Editing a minibinder against a cyanobacterial Mur ligase domain

The binder covers a surface made of a helix near the target's C-terminus, a strand at its N-terminus and several nearby loops. The target is a Mur ligase C-terminal domain-containing protein from Cyanobacteriota, and the binder is a 90-residue miniprotein. All structures and binding effects here are computed predictions, not laboratory measurements.

Target sequence: MQWLNWRDRLLLIDGAHNPAGAEMLRHYVDHSDRVSHPVRWVIGMLKTKDHEDIFKALLRSGDSLYLVPVPDHLSADLEPLVTLATTVCPGLKECNVYDDVMAGLEASVRENERNSTIVLCGSLYLIGHFFKLTAVETQH

Starting binder: MGYKIIVKKGKNDVIEIEIIDEEDPEEIIIIYAGLYVDEDKGEIYYFLLGFTDDKDEDEDEIEEKIKKIIKKYKKKIIKIIKKIKEEDNQ

Co-folded model of the target and the binder:
Amino acid sequence: MQWLNWRDRLLLIDGAHNPAGAEMLRHYVDHSDRVSHPVRWVIGMLKTKDHEDIFKALLRSGDSLYLVPVPDHLSADLEPLVTLATTVCPGLKECNVYDDVMAGLEASVRENERNSTIVLCGSLYLIGHFFKLTAVETQH
Amino acid sequence: MGYKIIVKKGKNDVIEIEIIDEEDPEEIIIIYAGLYVDEDKGEIYYFLLGFTDDKDEDEDEIEEKIKKIIKKYKKKIIKIIKKIKEEDNQ
């Protein structure tokens, strides 16, 4: 788990790409004084992952979910993930899909006037893509 | 067989580790790692945040490959990180 400054906001970043990793992330989120609830989740997952178990570990009533693709490969189809997430956690405040990780992150910041914690997770490839994009934007 | 290791400083205490297969230089794995410094012990720790590569490999398989490579080159990587940290403290 790693905290980052991105566009003058704090992000919490973690792979959380399997149920065990998601449970570890949930434990941190529940016990850290730095985390402001409800959480805003920016999640992208590969098709082959245990989507239901990951969502069960992470999502809580009142949270918001921003689903994004993992570029390059076998990204999970986003619309079935919307259905799955809202079935697993009917109390989600919102669950939306976005064209890419930056669009999802921008939405999570624009709608976050109360400084709810934003978490980027779901795949190490997604996080690698995020760092690649942000390295181009900020070279120092 | 061997790998060429390039370490670059990123923002937010994130480092970029570029792993290049010397027998296939077009195969590049880029690792993004968080950095933790234990000032009392003079030790540096890093942990995997994410990665990219030029191949469509399974995420779990590439993660395991990365762990093996990092273990093999640990001393070299730590030495480079220490040089980067010393330059930042000037």

Each variant is made from the incumbent, the best design so far, and compared with it. Edited residues always belong to the binder, and edits carry forward only when a variant becomes the incumbent.

Q: Binder Asn12 touches target Leu4 and hydrogen-bonds to the target's Asn5 backbone, while binder Val14 rests on target Phe131. In the binder helix, Glu59 forms a salt bridge with target Lys49 and hydrogen bonds with target Ser123 and the Leu124 and Tyr125 backbone. What do p.Asn12Glu, p.Val14Ile and p.Glu59Ser do together?

A: Predicted affinity is lower, so the starting design stays. Ile14 reaches target Gln2 as well as Phe131, but Glu12 only grazes its neighbors, and Ser59 keeps just a contact with target Tyr125. Losing the polar network at position 59 is a plausible cause, though no edit is isolated.

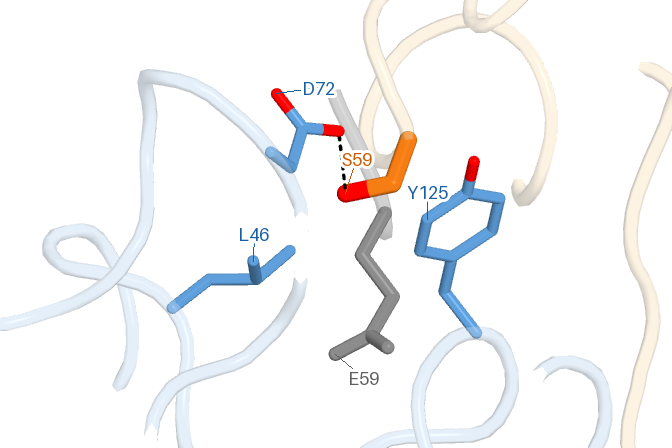
The p.Glu59Ser edit with the old binder laid onto the new pose, showing the old side chain in gray, the new in orange, and target Leu46, Asp72 and Tyr125 in blue. In every panel, a dashed line is a polar contact in that particular model; the description keeps to bonds found in a majority of the models.

Q: Lys9, on the binder's first strand, has no lasting target contact, and loop residue Asn12 meets target Leu4 and Asn5. How does p.Lys9Leu with p.Asn12Gln fare?

A: The pair is predicted to be advantageous, and this variant becomes the incumbent. Leu9 stays off the target. Gln12 keeps the old contacts and adds hydrogen bonds to target Asn5 and, through its own backbone, target Gln2. The longer amide may fit this strand better, although Leu9 could also contribute.

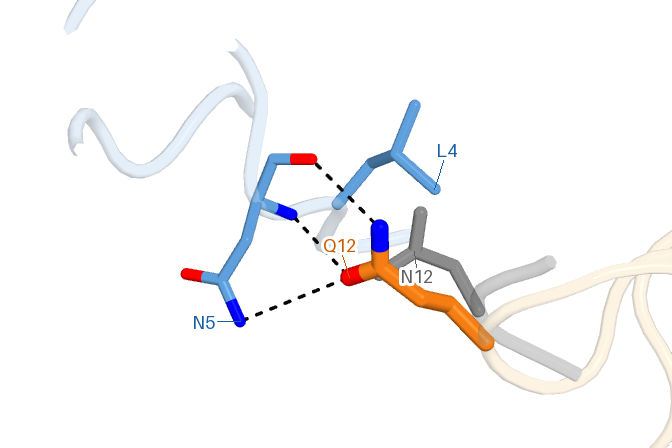
The p.Asn12Gln edit beside target Leu4 and Asn5.

Q: Leu49, on the binder's fourth strand, lies against target Gln2 and Phe131. What follows from p.Leu49Tyr?

A: The edit is predicted to be tolerated, with no gain, and is not kept. Tyr49 adds a hydrogen bond to target Gln2 and reaches target Ile13. However, binder Gln12 and Val14 lose contacts with Gln2, and binder Asp60 loses its salt bridge to target Lys49. Gains and losses may cancel.

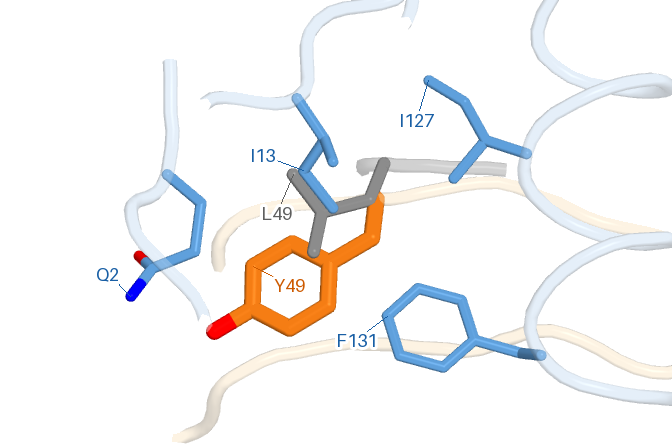
The p.Leu49Tyr edit among target Gln2, Ile13, Ile127 and Phe131.

Q: What if p.Leu49Glu, at that same contact with target Gln2 and Phe131, accompanies p.Glu59Tyr, which replaces the partner of target Lys49 and Ser123?

A: The variant scores far below the incumbent and is dropped. It cannot be placed reliably on the target, so no new contacts can be read. A charge beside target Phe131 and a bulky ring in a polar site could each be costly.

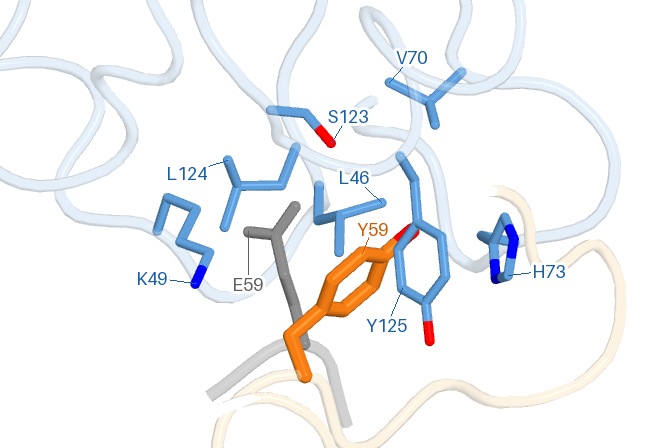
The p.Glu59Tyr edit laid onto the earlier design's pose, with target residues including Leu46, Lys49, Ser123 and Tyr125.

Q: Binder Glu59 bonds to target Lys49, Ser123 and the backbone of Leu124 and Tyr125. What happens when p.Glu59Asp shortens it by one carbon?

A: Predicted affinity is about the same, and Glu59 stays. Asp59 loses the salt bridge and the Tyr125 hydrogen bond but still bonds to target Ser123 and the Leu124 backbone, while binder Thr52, Glu57 and Asp58 gain contacts. This suggests that a carboxylate at the start of the target helix, where backbone amides need partners, matters more than the salt bridge.

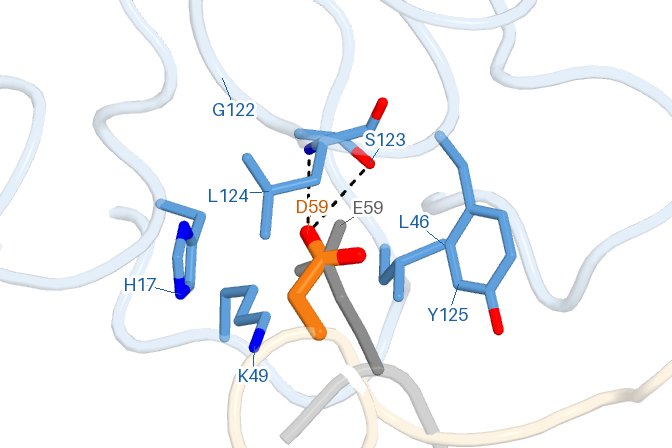
The p.Glu59Asp edit with target His17, Leu46, Lys49 and Gly122 through Tyr125.

Q: Thr52, on the binder's fourth strand, sits against Gly128 of the target helix. What is the effect of p.Thr52Val?

A: It is computed to be favorable, and Val52 joins the incumbent. Valine covers the same glycine, while binder Gln12 loses a hydrogen bond to target Asn5 and binder Val14 leaves target Gln2. The contacts do not explain the gain, but a methyl may suit the bare helix face at a glycine better than a hydroxyl does.

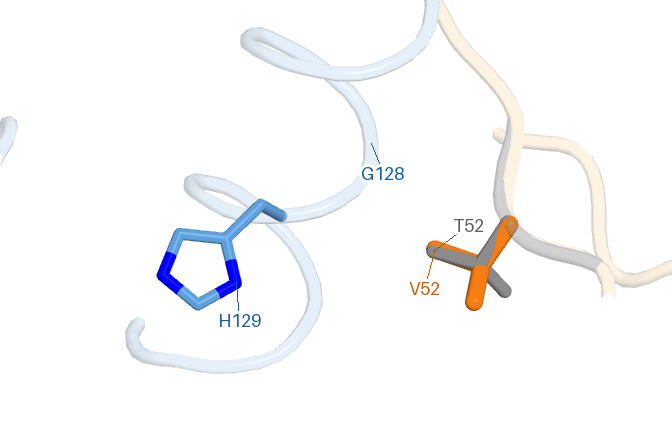
The p.Thr52Val edit beside target Gly128 and His129.

Q: Binder Phe51, also on the fourth strand, lies against target Leu124 and Tyr125 and shares a backbone hydrogen bond with Leu124. Binder Glu59 holds its polar network alongside. How do p.Phe51Gln and p.Glu59Met fare?

A: Together they are predicted to be severely damaging, and neither is kept. Gln51 retains the old contacts and adds a hydrogen bond to target Tyr125. Met59 touches target Leu46 and Tyr125 but makes no polar bonds. The missing carboxylate is a likely cause, though losing the aromatic ring may matter too.

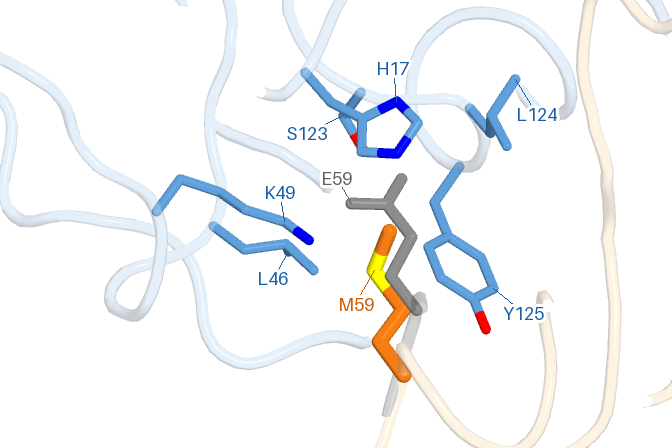
The p.Glu59Met edit with target His17, Leu46, Lys49 and Ser123 through Tyr125.

Q: Glu16, on the binder's second strand, brushes target Gln139, while binder Glu59 engages target Lys49 and Ser123 through Tyr125. What comes of p.Glu16Asp with p.Glu59Tyr?

A: This variant scores below the incumbent and is set aside. Asp16 has no stable partner, and Tyr59 only skims target Tyr125. Again the loss coincides with removal of the acid at position 59, whose bonds a ring probably cannot reproduce.

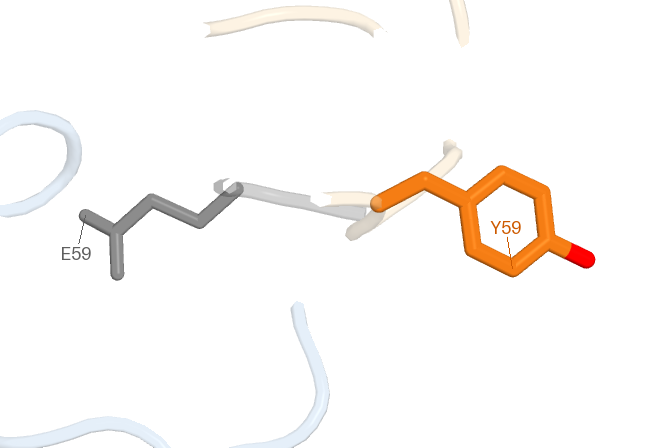
The p.Glu59Tyr edit with the old binder laid onto the new pose and no target residue near enough to draw.

Q: Lys67, farther along the binder helix, makes no consistent target contact. What does p.Lys67Gln do?

A: It is computed to be neutral, and Lys67 remains. Gln67 also stays clear of the target, which probably explains the indifference.

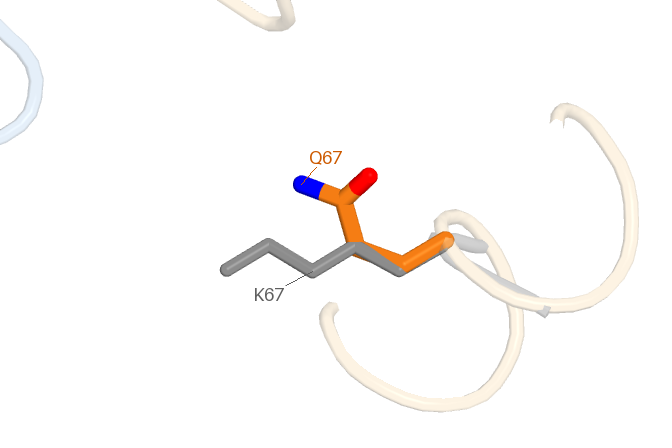
The p.Lys67Gln edit, with no target residue in drawing range.

Q: Binder Val52 covers target Gly128. How does the larger side chain of p.Val52Leu compare?

A: The variant scores about level with the incumbent, so valine stays. Leu52 reaches target Lys132 as well as Gly128. A small nonpolar group seems sufficient here.

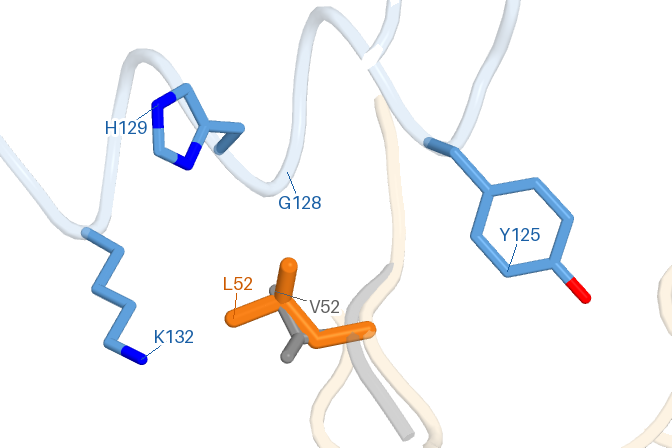
The p.Val52Leu edit with target Tyr125, Gly128, His129 and Lys132.

Q: Ile62, in the binder helix, makes only glancing contact with target Tyr125. What about p.Ile62Leu?

A: Predicted affinity is higher, and the edit carries forward. Leu62 settles against target Tyr125, and binder Lys11 gains a salt bridge with target Glu137. Moving the branch point outward probably helps the side chain meet the ring, and leucine generally suits helices better.

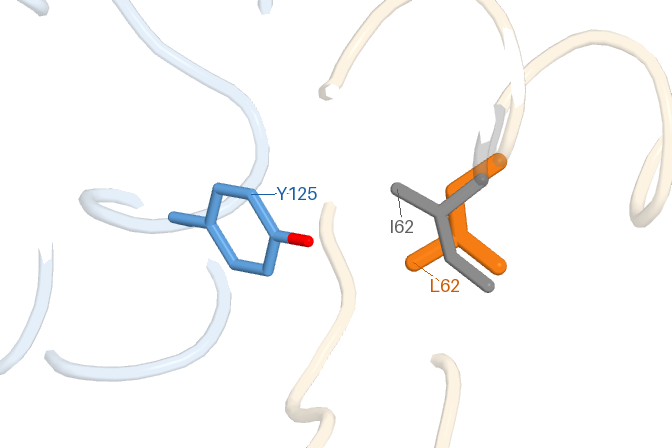
The p.Ile62Leu edit beside target Tyr125.

Q: In the binder's loops, Asp13 grazes target Gln2, and Asp53 grazes target His73 and Tyr125. Glu64, in the binder helix, has no regular partner on the target. What results from p.Asp13Asn, p.Asp53Ala and p.Glu64Lys?

A: The variant scores above the incumbent and replaces it. The edited residues touch the target no more than before. Elsewhere, binder Asp56 gains contact with target His73 and binder Glu59 with target Leu124, while the salt bridge from binder Lys11 disappears. Reducing the binder's negative charge or letting a loop shift may help, but no single edit can be credited.

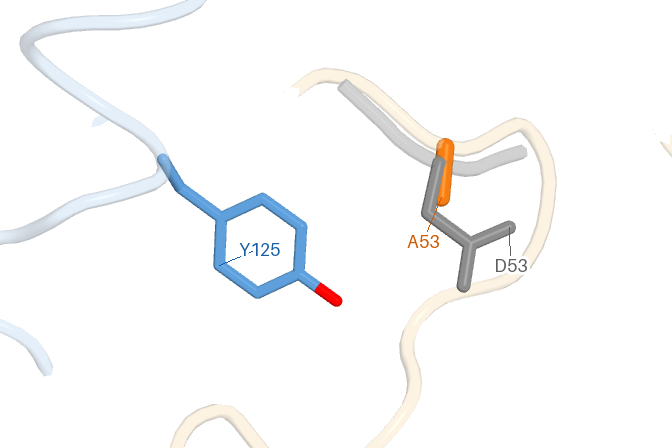
The p.Asp53Ala edit beside target Tyr125.

Q: Val14, on the binder's second strand, contacts target Gln2 and Phe131. Binder Gly50 lightly meets target Leu124, Ile127 and Gly128, and binder Ala53 brushes target His73 and Tyr125. How do p.Val14Phe, p.Gly50Ala and p.Ala53Gly fare?

A: The combination is computed to be unfavorable and is discarded. Phe14 contacts target Leu4, Phe131 and Thr138, Ala50 meets target Ile127 and Phe131, and the Gly53 backbone bonds to target His73. Yet binder Gln12, Val52 and Asp56 lose interactions with target Gln2, Lys132 and His73, respectively. Added bulk or a looser loop may disturb the existing fit.

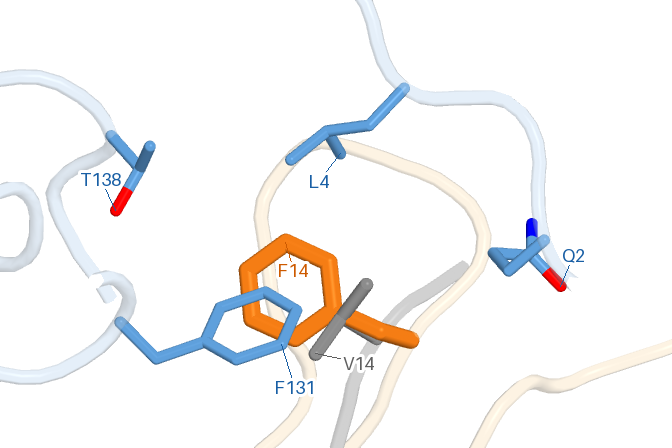
The p.Val14Phe edit among target Gln2, Leu4, Phe131 and Thr138.

Q: Asp40 lies in a binder loop with no persistent target contact. What is expected of p.Asp40Glu?

A: Predicted affinity is essentially unchanged, and the incumbent stands. Glu40 keeps the charge and remains off the interface, so it likely has little to alter.

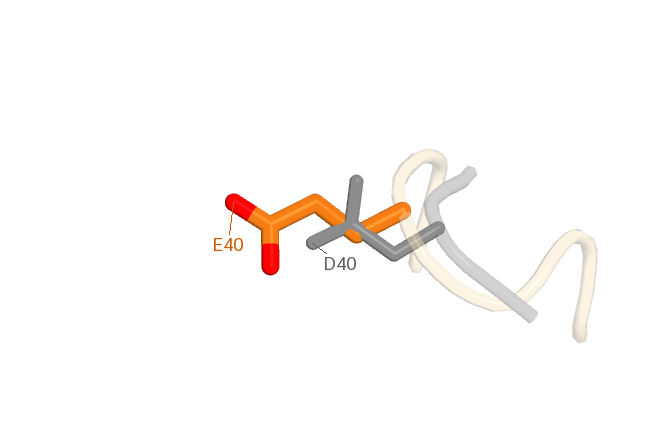
The p.Asp40Glu edit, with no target residue close enough to show.

Q: Neither Ile19, on the binder's second strand, nor Lys85, late in its helix, engages the target. What do p.Ile19Leu and p.Lys85Leu do?

A: They are predicted to be tolerated without benefit, and are not adopted. Neither leucine finds a target partner, presumably the reason so little changes.

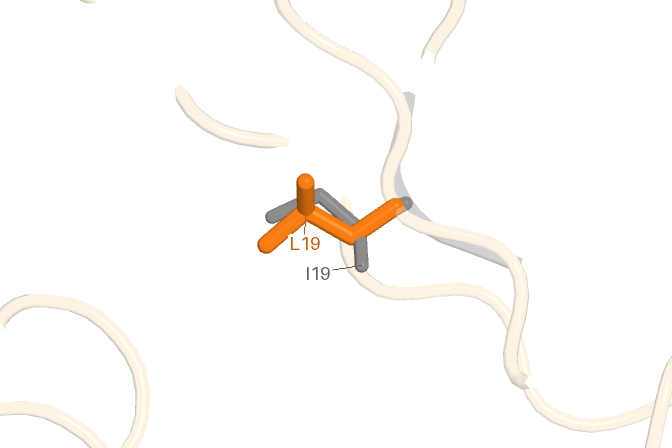
The p.Ile19Leu edit, with no target residue near enough to draw.

Q: Suppose p.Lys85Leu comes instead with p.Ile70Leu, at another helix position outside the interface. How does that compare?

A: The result is computed to be neutral, leaving the incumbent in place. Both leucines stay off the target. Binder Asp56 loses its packing against target His73, apparently at little cost.

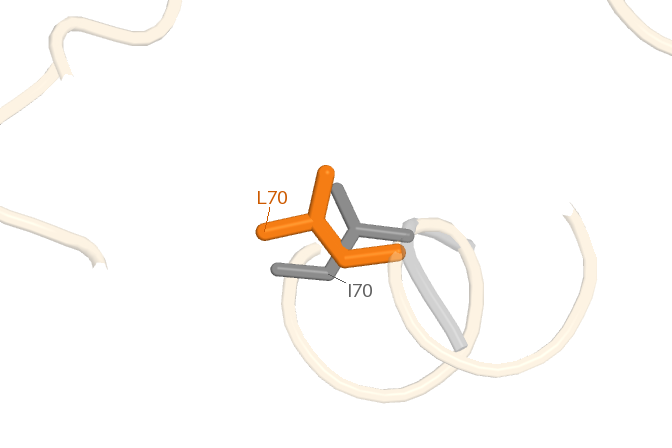
The p.Ile70Leu edit, with no target residue in drawing range.

Q: Binder Ala53 skims target His73 and Tyr125. In the binder helix, Asp60 hydrogen-bonds to target His17 and forms a salt bridge with target Lys49. What follows from p.Ala53Leu with p.Asp60Glu?

A: Predicted affinity holds about steady, and neither edit is kept. Leu53 remains marginal, and Glu60 keeps the salt bridge but loses the His17 bond. Binder Asp56 also lets go of target His73, suggesting that these histidine contacts are dispensable or offset.

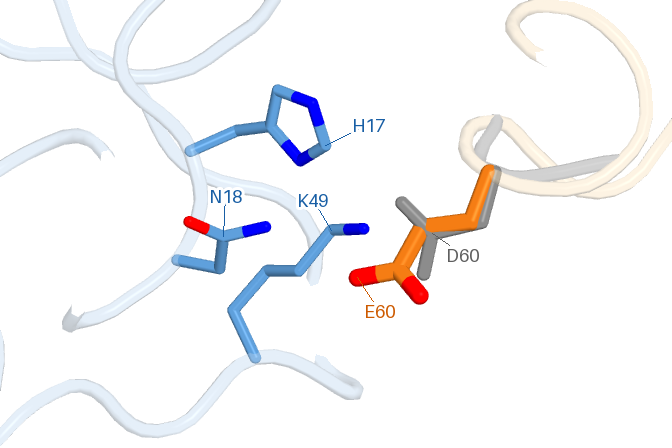
The p.Asp60Glu edit with target His17, Asn18 and Lys49.

The best design overall carries p.Lys9Leu, p.Asn12Gln, p.Asp13Asn, p.Thr52Val, p.Asp53Ala, p.Ile62Leu and p.Glu64Lys. It scores far above the starting design, and its interface is predicted with confidence.

Final binder: MGYKIIVKLGKQNVIEIEIIDEEDPEEIIIIYAGLYVDEDKGEIYYFLLGFVADKDEDEDELEKKIKKIIKKYKKKIIKIIKKIKEEDNQ

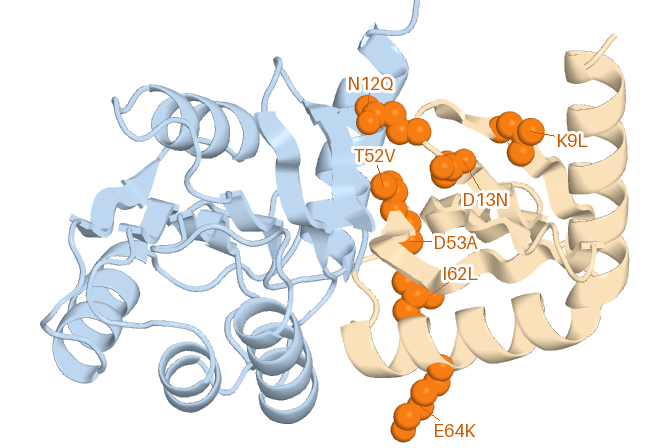
The final complex, with the target in pale blue, the binder in pale orange and side chains that differ from the start as orange spheres.

The predictions favor an acid at binder position 59, either Glu or Asp, bonding to target Ser123 and the backbone at the start of the adjoining helix. Every variant without it scores lower, although each also carries other edits. Nearby, an acid at binder position 60 pairs with target Lys49, and binder Glu63 bonds to target His17.

Along the target helix, the predictions favor largely nonpolar cover: binder Phe51 and Leu62 against target Tyr125, Val or Leu at position 52 over target Gly128, and binder Val14, Tyr32 and Leu or Tyr at position 49 around target Phe131. Binder Gln12 supplies a neutral amide for the target's N-terminal strand, and position 53 accepts Ala or Leu.

Besides losing the acid at position 59, the changes to be wary of are acids at binder positions 12 and 49, a polar replacement for Phe51, and extra bulk at positions 14 and 50, all seen only in combination. Variants confined to positions away from the interface bring no predicted gain.